# Nanobody mutations against the *Pseudoalteromonas* ribosomal subunit interface protein

Target sequence: MKLILTLQDKLQNAATKMQISRLVNSKLAKYSDNIRKITISVKDIPQDKQSTMKQCSIELLLPGLPSMQIKARGKDLIQATKRALQYSQQQLAHKYQLGH

Starting nanobody, numbered sequentially rather than by an antibody scheme: QLQLVESGGGLVQAGGSLRLSCTASGSTAIMGWFRQGPGKEREFVASIDTTDGKPYYVDSVKGRFTISRDNAKNTLYLQMNSLKSEDTAVYYCAAVVKIRGQWNLHWGKGTRVTVSS

This is the structural model for those sequences.
């Protein structure tokens, strides 16, 4: 299972990269044989003139199956990424029937 | 395969100090420390980018812990001062290796730190 991070320059710091890597391992490690590649990207999503949310987009490359694409939003990068990984975990559990 | 070897853990009284060390067997892009307390998830403590040396700390350790690196020895340090009982945990060295845009996280075996009151 290979991890690719696509982060805006303002989000590219050591702590952020390490925490995303930890979250991927925590949520998806049991599917590591089913996933060839994970691509994670985070961007700002305007809500209105005074608020901004983060959107985390995850693409899962699954050999022999169509790729899986998940999007989630949160108040910050960690929350959006955690939510997107939770959704990915749920979708993988349904696809491979490994439990929840 | 990258290997990370921690040392420096032990038993210390509250208010005391410890220095953790971690030696990497190869090049890394980022090094850092995580810790896992009893019944808790592993949490981020501190990190350092190996190219610019910029440190980052979780708020609970700012001003008490100092992360540093000796590039010549490929060794990461965590100086822990003013230790509190809530700092009791297994401390894990962590490193990220970047190869062709791919990020791979590696863990050490951990070193136990116990802070007694």
């Amino acid at each position: 299972m290979k991890l690719i991070l696509t982060l805006q320059d303002k989000l590219q710091n050591a702590a952020t990269k390490m925490q995303i890597s930890r979250l991927v391992n925590s949520k998806l490690a049991k599917y590591s044989d089913n996933i060839r590649k994970i691509t994670i990207s985070v961007k700002d999503i305007p809500q209105d003139k005074q608020s901004t949310m983060k959107q985390c987009s995850i693409e899962l490359l699954l050999p022999g199956l169509p790729s899986m694409q998940i999007k989630a939003r949160g108040k910050d990068l960690i929350q959006a990424t955690k939510r997107a990984l939770q959704y990915s975990q749920q979708q993988l559990a349904h696809k491979y029937q490994l439990g929840h | 395969q990258l290997q990370l070897v921690e040392s420096g853990g032990g038993l210390v009284q509250a208010g005391g100090s410890l220095r953790l060390s971690c030696t990497a067997s190869g090049s890394t892009a980022i090094m850092g420390w995580f810790r896992q307390g009893p019944g808790k998830e592993r949490e981020f403590v501190a990190s350092i980018d190996t190219t610019d040396g910029k440190p980052y700390y979780v708020d609970s350790v700012k001003g008490r812990f100092t992360i540093s690196r000796d590039n010549a020895k490929n060794t990461l340090y965590l100086q822990m001062n003013s230790l509190k009982s809530e700092d009791t945990a297994v401390y894990y060295c962590a490193a990220v290796v970047k190869i062709r845009g791919q990020w791979n996280l590696h863990w050490g075996k951990g070193t136990r730190v116990t802070v007694s009151s």

All structures and effects on binding described here were computed, and none was tested by experiment.

## Round 1: V96→L

Predicted affinity increased with V96→L, and the mutation was kept. The binder's valine had rested against target M18, whereas leucine, one carbon longer, also reached K17. Binder W103 gained contact with target L3, and binder L105 with target R22. The extra hydrophobic reach probably filled space beside the target's helix.

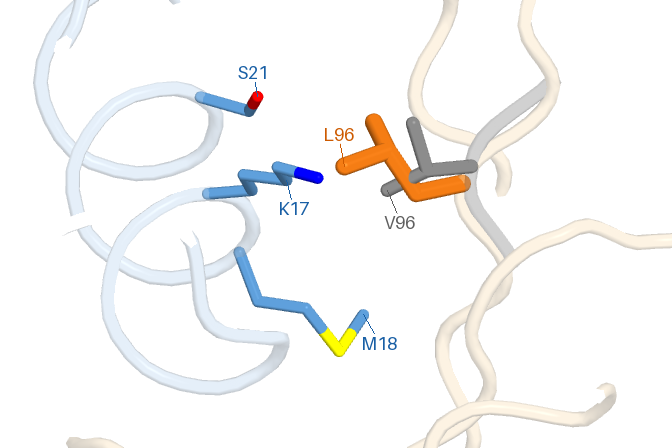
V96→L near target K17, M18 and S21, with the old side chain gray, the new one orange and target residues blue. Throughout, dashed lines are the polar contacts of just the one model drawn; only those that persist from model to model count as bonds in the text.

## Round 2: K54→R and L105→R

Together, K54→R and L105→R were predicted to diminish binding sharply, and both were discarded. Binder K54 had made no consistent target contact, while L105 had lain against target S21 and R22. The variant could not be placed reliably on the target. A positive charge beside R22 was a plausible cause, although neither mutation was tried alone.

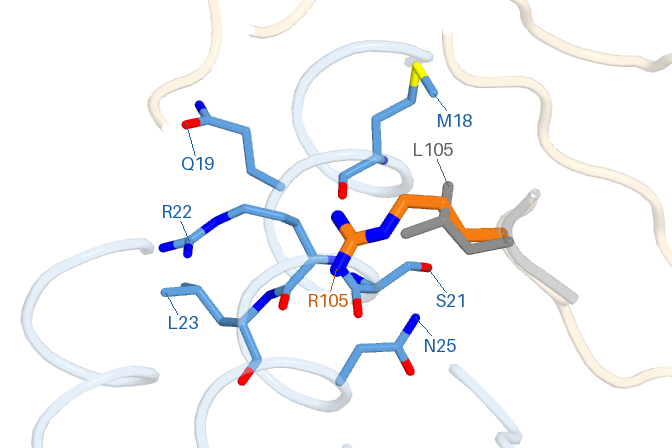
L105→R superimposed on the earlier pose, near target S21, R22 and N25.

## Round 3: S47→W and D49→M

With S47→W and D49→M, predicted affinity fell far below that of the best design so far. Binder S47 had touched target A14 and hydrogen-bonded to the backbone of A15, while binder D49 had only grazed A14. No dependable binding geometry emerged. Tryptophan removed the serine hydroxyl and may have crowded the helix, but methionine's share was unknown.

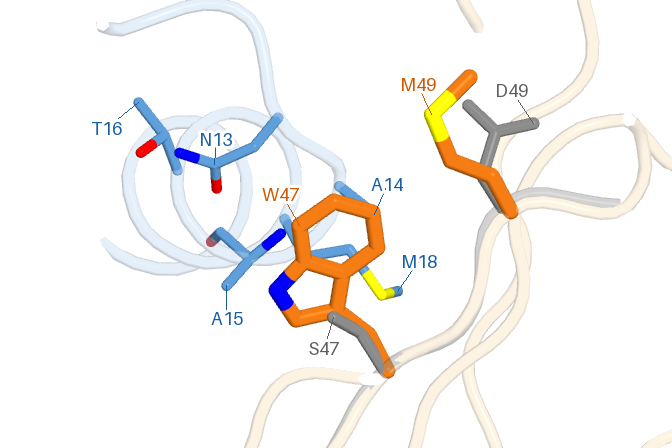
S47→W and D49→M overlaid on the earlier pose, beside target N13, A14 and A15.

## Round 4: G32→L and L96→F

The pair G32→L and L96→F caused a large decrease in predicted affinity. Binder G32 had just brushed target M18, which binder L96 also contacted. Enlarging both may have overfilled the space around that methionine, though the variant's position was too uncertain to show this.

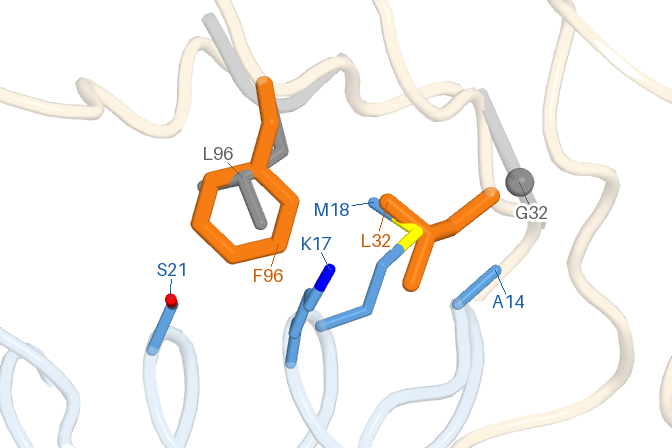
G32→L and L96→F placed on the earlier pose, with target A14, K17, M18 and S21.

## Round 5: Y56→F and L105→V

Combining Y56→F with L105→V was predicted to weaken binding greatly. Binder Y56 had leaned on target N13 and A15, and binder L105 on target S21 and R22. The mutations were chemically conservative, removing a hydroxyl and shortening a hydrophobic side chain, yet they left no trustworthy model of the complex. Either could have been responsible.

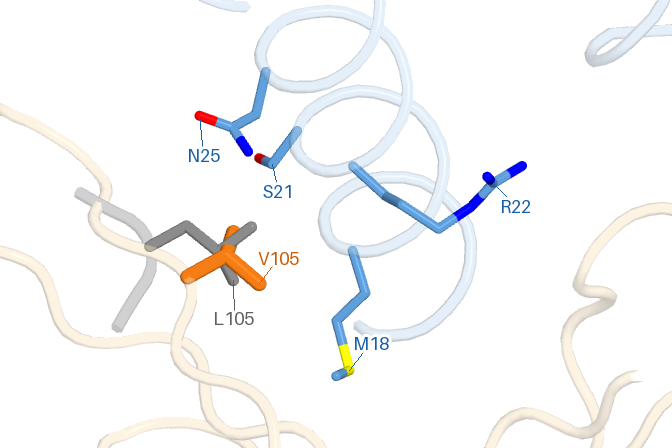
L105→V beside target M18, S21, R22 and N25.

## Round 6: K98→L

K98→L left predicted affinity essentially unchanged and was not carried forward. Neither lysine nor leucine engaged the target consistently from this binder position, so the added hydrophobicity probably had nothing to act on. Binder L105 picked up a contact with target N25, without evident benefit.

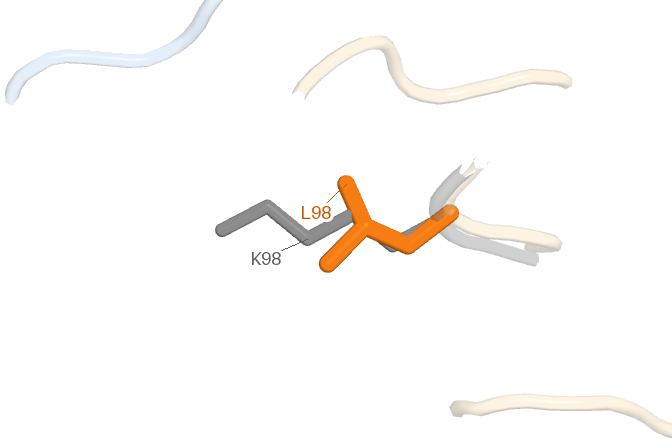
K98→L, with no target residue near enough to be drawn.

## Round 7: A94→Y

Predicted affinity dropped steeply with A94→Y. The binder's alanine had made only glancing contact with target M18, and the tyrosine variant had no well-defined placement. Such light contact need not mean spare room, and the ring was probably too large for the site.

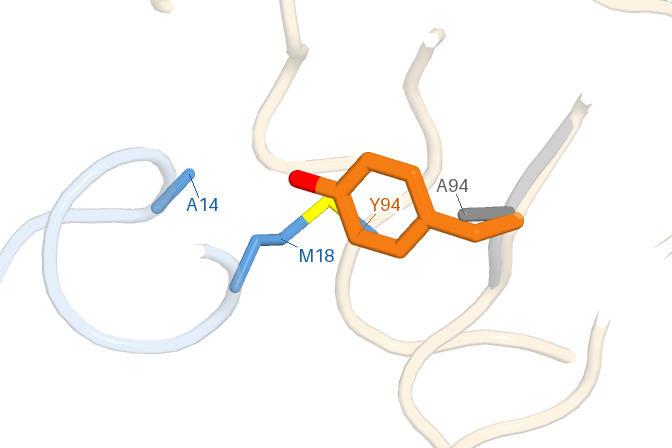
A94→Y superimposed on the earlier pose, near target A14 and M18.

## Round 8: I30→V and Y56→L

I30→V and Y56→L were together predicted to diminish binding substantially. Binder I30 had touched target A14, K17 and M18, and the shorter valine no longer reached K17. Leucine at binder position 56 kept target A15 but lost N13. The hydrogen bond from binder S47 to the target's A15 backbone also disappeared, so several small losses may have added up.

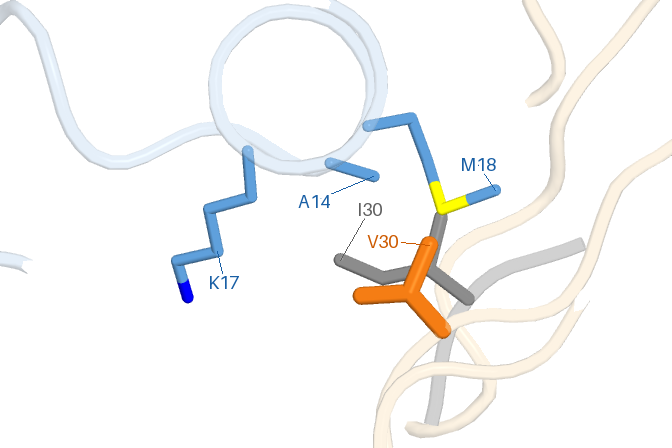
I30→V beside target A14, K17 and M18.

## Round 9: I99→V and Q102→S

I99→V with Q102→S was predicted to boost binding, and both joined L96 in the best design so far. Binder position 99 had no lasting target contact before or after. At binder position 102, serine preserved the contact with target K2 and added a hydrogen bond to the backbone of L3, in a target strand. Binder L105 also reached target N25. A short hydroxyl side chain plausibly suited the strand's exposed backbone, although this round did not separate the two mutations.

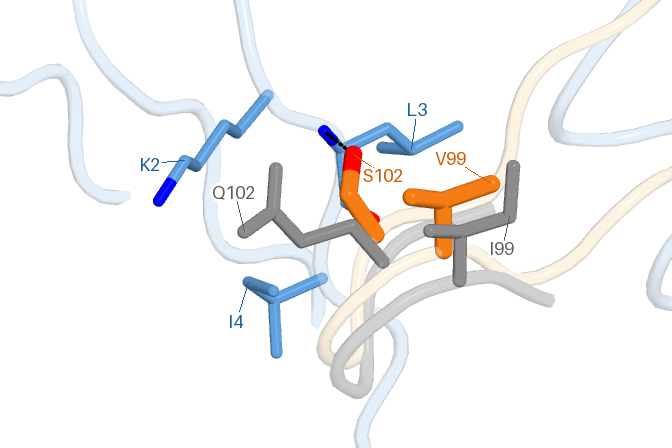
Q102→S and I99→V, shown with target K2, L3 and I4.

## Round 10: G32→I and Y56→W

A large decrease in predicted affinity followed G32→I and Y56→W. In the best design so far, binder Y56 covered target N13, A14 and A15, while binder G32 lay just within reach of target M18. Both replacements added bulk and could have disturbed the fit, but the modeled complex was too uncertain to reveal how.

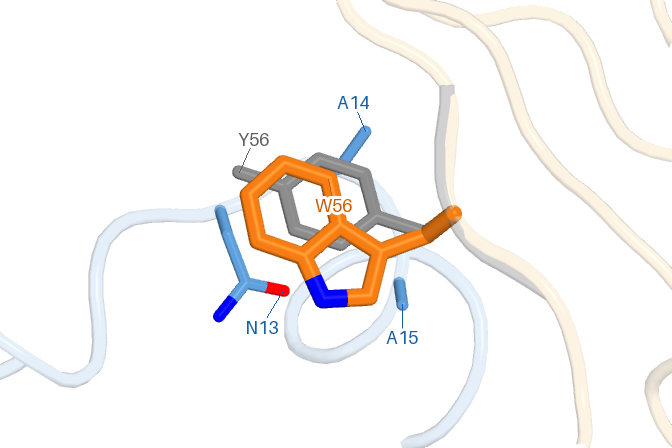
Y56→W overlaid on the earlier pose, against target N13, A14 and A15.

## Round 11: T28→A and A29→N

Predicted affinity rose with T28→A and A29→N, and both were retained. Neither binder position made steady contact with the target, before or after. Elsewhere, binder R42 regained a backbone hydrogen bond to target R22 that the starting design had made. An indirect effect on loop shape was possible, but local contacts did not explain the gain.

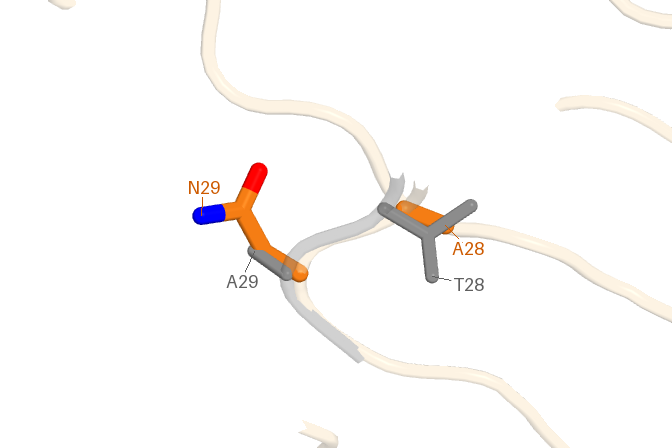
T28→A and A29→N, with no target residue close enough to appear.

## Round 12: S47→Y and L105→M

S47→Y plus L105→M was predicted to reduce binding markedly. Tyrosine at binder position 47 touched target A14 and A15 but lacked serine's hydrogen bond, and binder Y56 lost its contacts with target N13, A14 and A15. The new ring may therefore have displaced the existing one. Meanwhile, methionine at binder position 105 kept target S21 and R22 and exchanged N25 for M18, which could also have contributed.

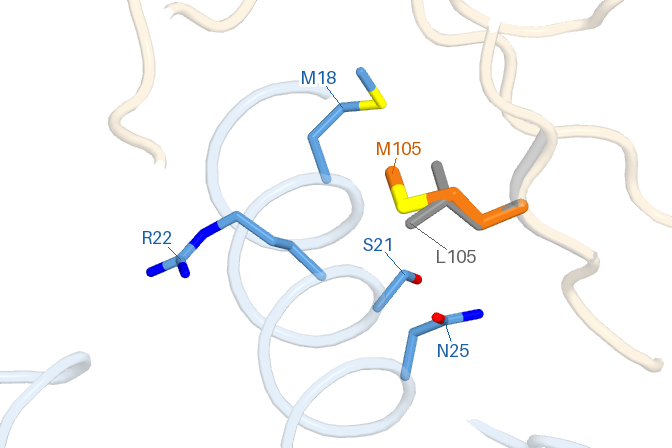
L105→M among target M18, S21, R22 and N25.

## Round 13: L96→F

On its own, L96→F greatly decreased predicted affinity. Like leucine, the binder's phenylalanine touched target K17, M18 and S21, so the contacts alone offered no explanation. Taken with round 1, the result suggested a narrow preference in size and shape, with valine too short and the rigid aromatic ring too bulky.

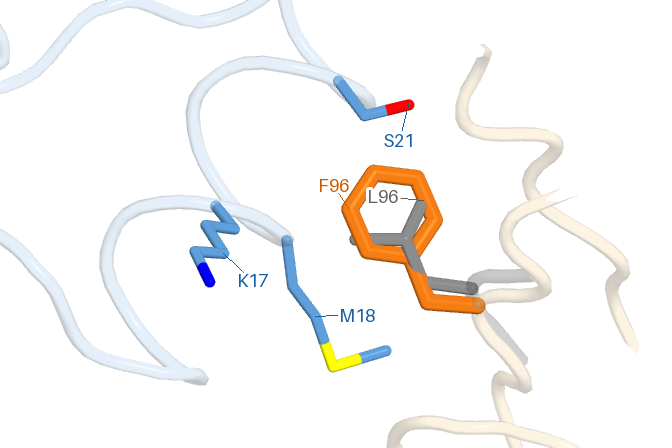
L96→F next to target K17, M18 and S21.

## Round 14: Y56→S and S102→Q

Predicted affinity decreased when Y56→S accompanied the reversion S102→Q. Where the binder's tyrosine had covered target N13 through A15, serine only skimmed A15. Glutamine at binder position 102 touched target K2 and I4 but gave up the hydrogen bond to the L3 backbone. Each mutation removed an interaction, so both may have mattered.

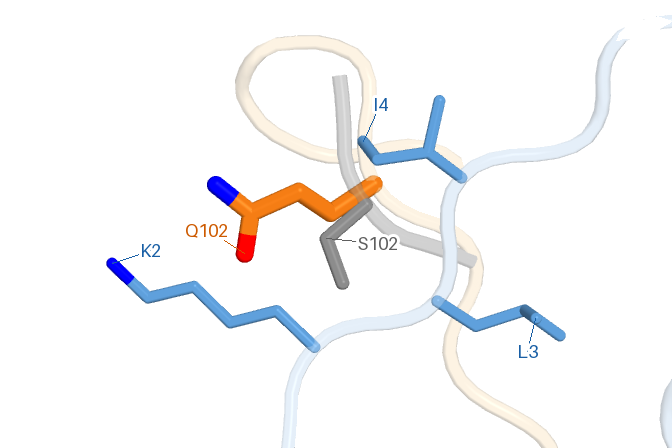
S102→Q alongside target K2, L3 and I4.

## Round 15: Y56→F and W103→D

Y56→F and W103→D were predicted to diminish binding severely. Phenylalanine at binder position 56 retained only target A15. Aspartate at binder position 103 preserved the backbone-to-backbone hydrogen bond with target L3 but lost tryptophan's packing against L3, L5 and K17. In addition, binder L96 lost target M18, and binder K98 sat near the similarly positive target K17. Backbone pairing apparently could not make up for these changes.

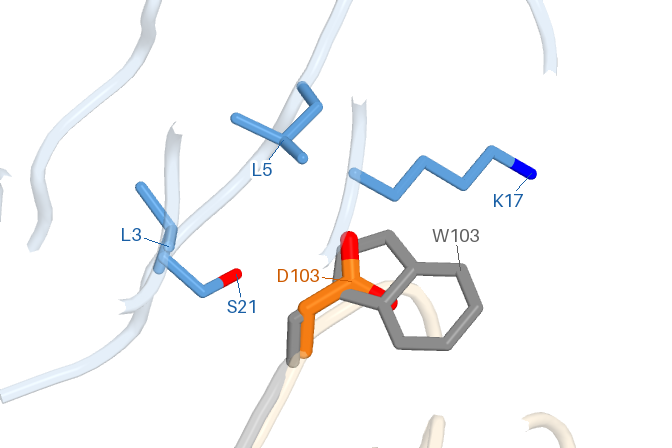
W103→D with target L3, L5, K17 and S21.

## Round 16: S47→Y and Y56→T

With S47→Y and Y56→T, predicted affinity decreased sharply. Both original binder residues had contacted target A14 and A15, at the start of a helix. Moving the aromatic bulk from position 56 to 47 probably spoiled that fit, although no reliable pose was available to confirm it.

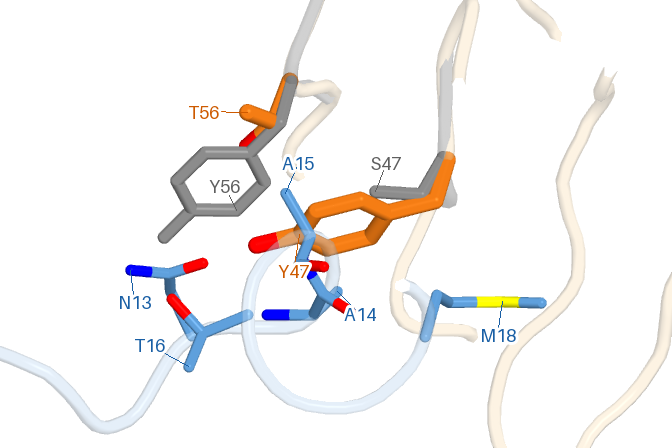
S47→Y and Y56→T placed on the earlier pose, near target N13, A14 and A15.

## Round 17: A94→N and W103→Y

Pairing A94→N with W103→Y lowered predicted affinity by a wide margin. The binder's new asparagine brought a polar amide against hydrophobic target M18. Tyrosine at binder position 103 kept the backbone bond to target L3 and the contact with L5, and it hydrogen-bonded to K17, but it no longer packed against L3 or K17. The new bond seemingly did not offset the smaller ring, the mismatch at M18, or both.

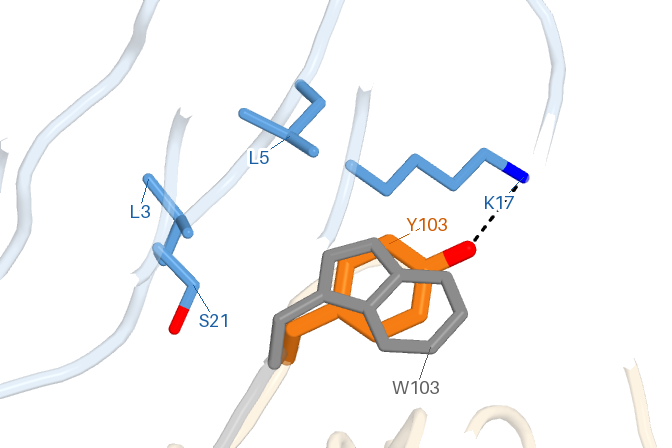
W103→Y near target L3, L5, K17 and S21.

## Round 18: A94→L

A94→L alone was predicted to diminish binding greatly. The binder's leucine pressed against target M18, which alanine had scarcely reached, so more hydrophobic contact did not ensure a gain. Every variant with a larger residue here, whether aromatic, polar or aliphatic, fared far worse, which suggested a shortage of space.

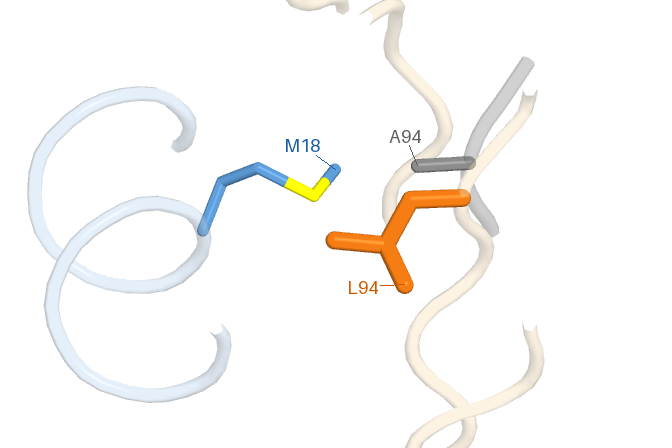
A94→L beside target M18.

## The final design

The best design overall came from round 11 and carried T28→A, A29→N, V96→L, I99→V and Q102→S. Its predicted affinity was far higher than that of the starting nanobody, and its interface was modeled with confidence.

Final sequence: QLQLVESGGGLVQAGGSLRLSCTASGSANIMGWFRQGPGKEREFVASIDTTDGKPYYVDSVKGRFTISRDNAKNTLYLQMNSLKSEDTAVYYCAALVKVRGSWNLHWGKGTRVTVSS

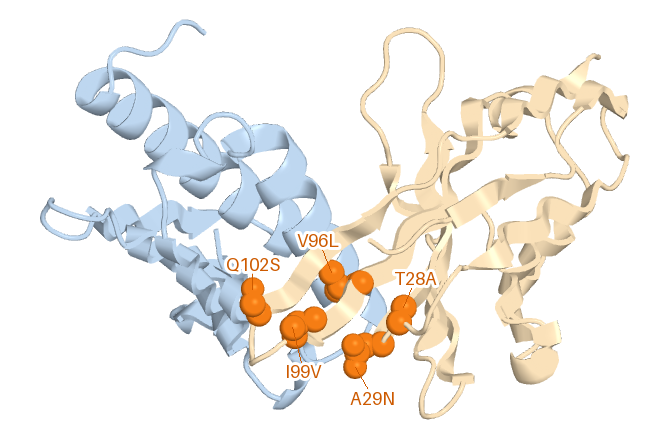
The final complex, with the target pale blue, the binder pale orange and side chains that differ from the start as orange spheres.

## What the predictions favored for this target

Around target K17 and M18, the predictions favored medium-sized aliphatic side chains, namely binder I30 and L96, with small residues kept at binder G32 and A94. At target N13 to A15, they favored binder S47 for its hydrogen bond to the backbone and Y56 for its broad packing.

Along the target strand, the preferred binder residues were a short, polar S102 and a large, aromatic W103, which combined backbone bonds to target L3 with packing. Binder L105 covered target S21, R22 and N25. Binder F34, F44 and W107 added aromatic contacts, R42 bonded to target R22, and E41 formed a salt bridge with target K82, though none of these five was varied.

The clearest mutations to avoid, each tried alone, were phenylalanine at binder position 96 and leucine or tyrosine at 94. On the less direct evidence of paired mutations, the predictions also disfavored bulk at binder positions 32 and 47, shortening I30, and replacing Y56, W103 or L105.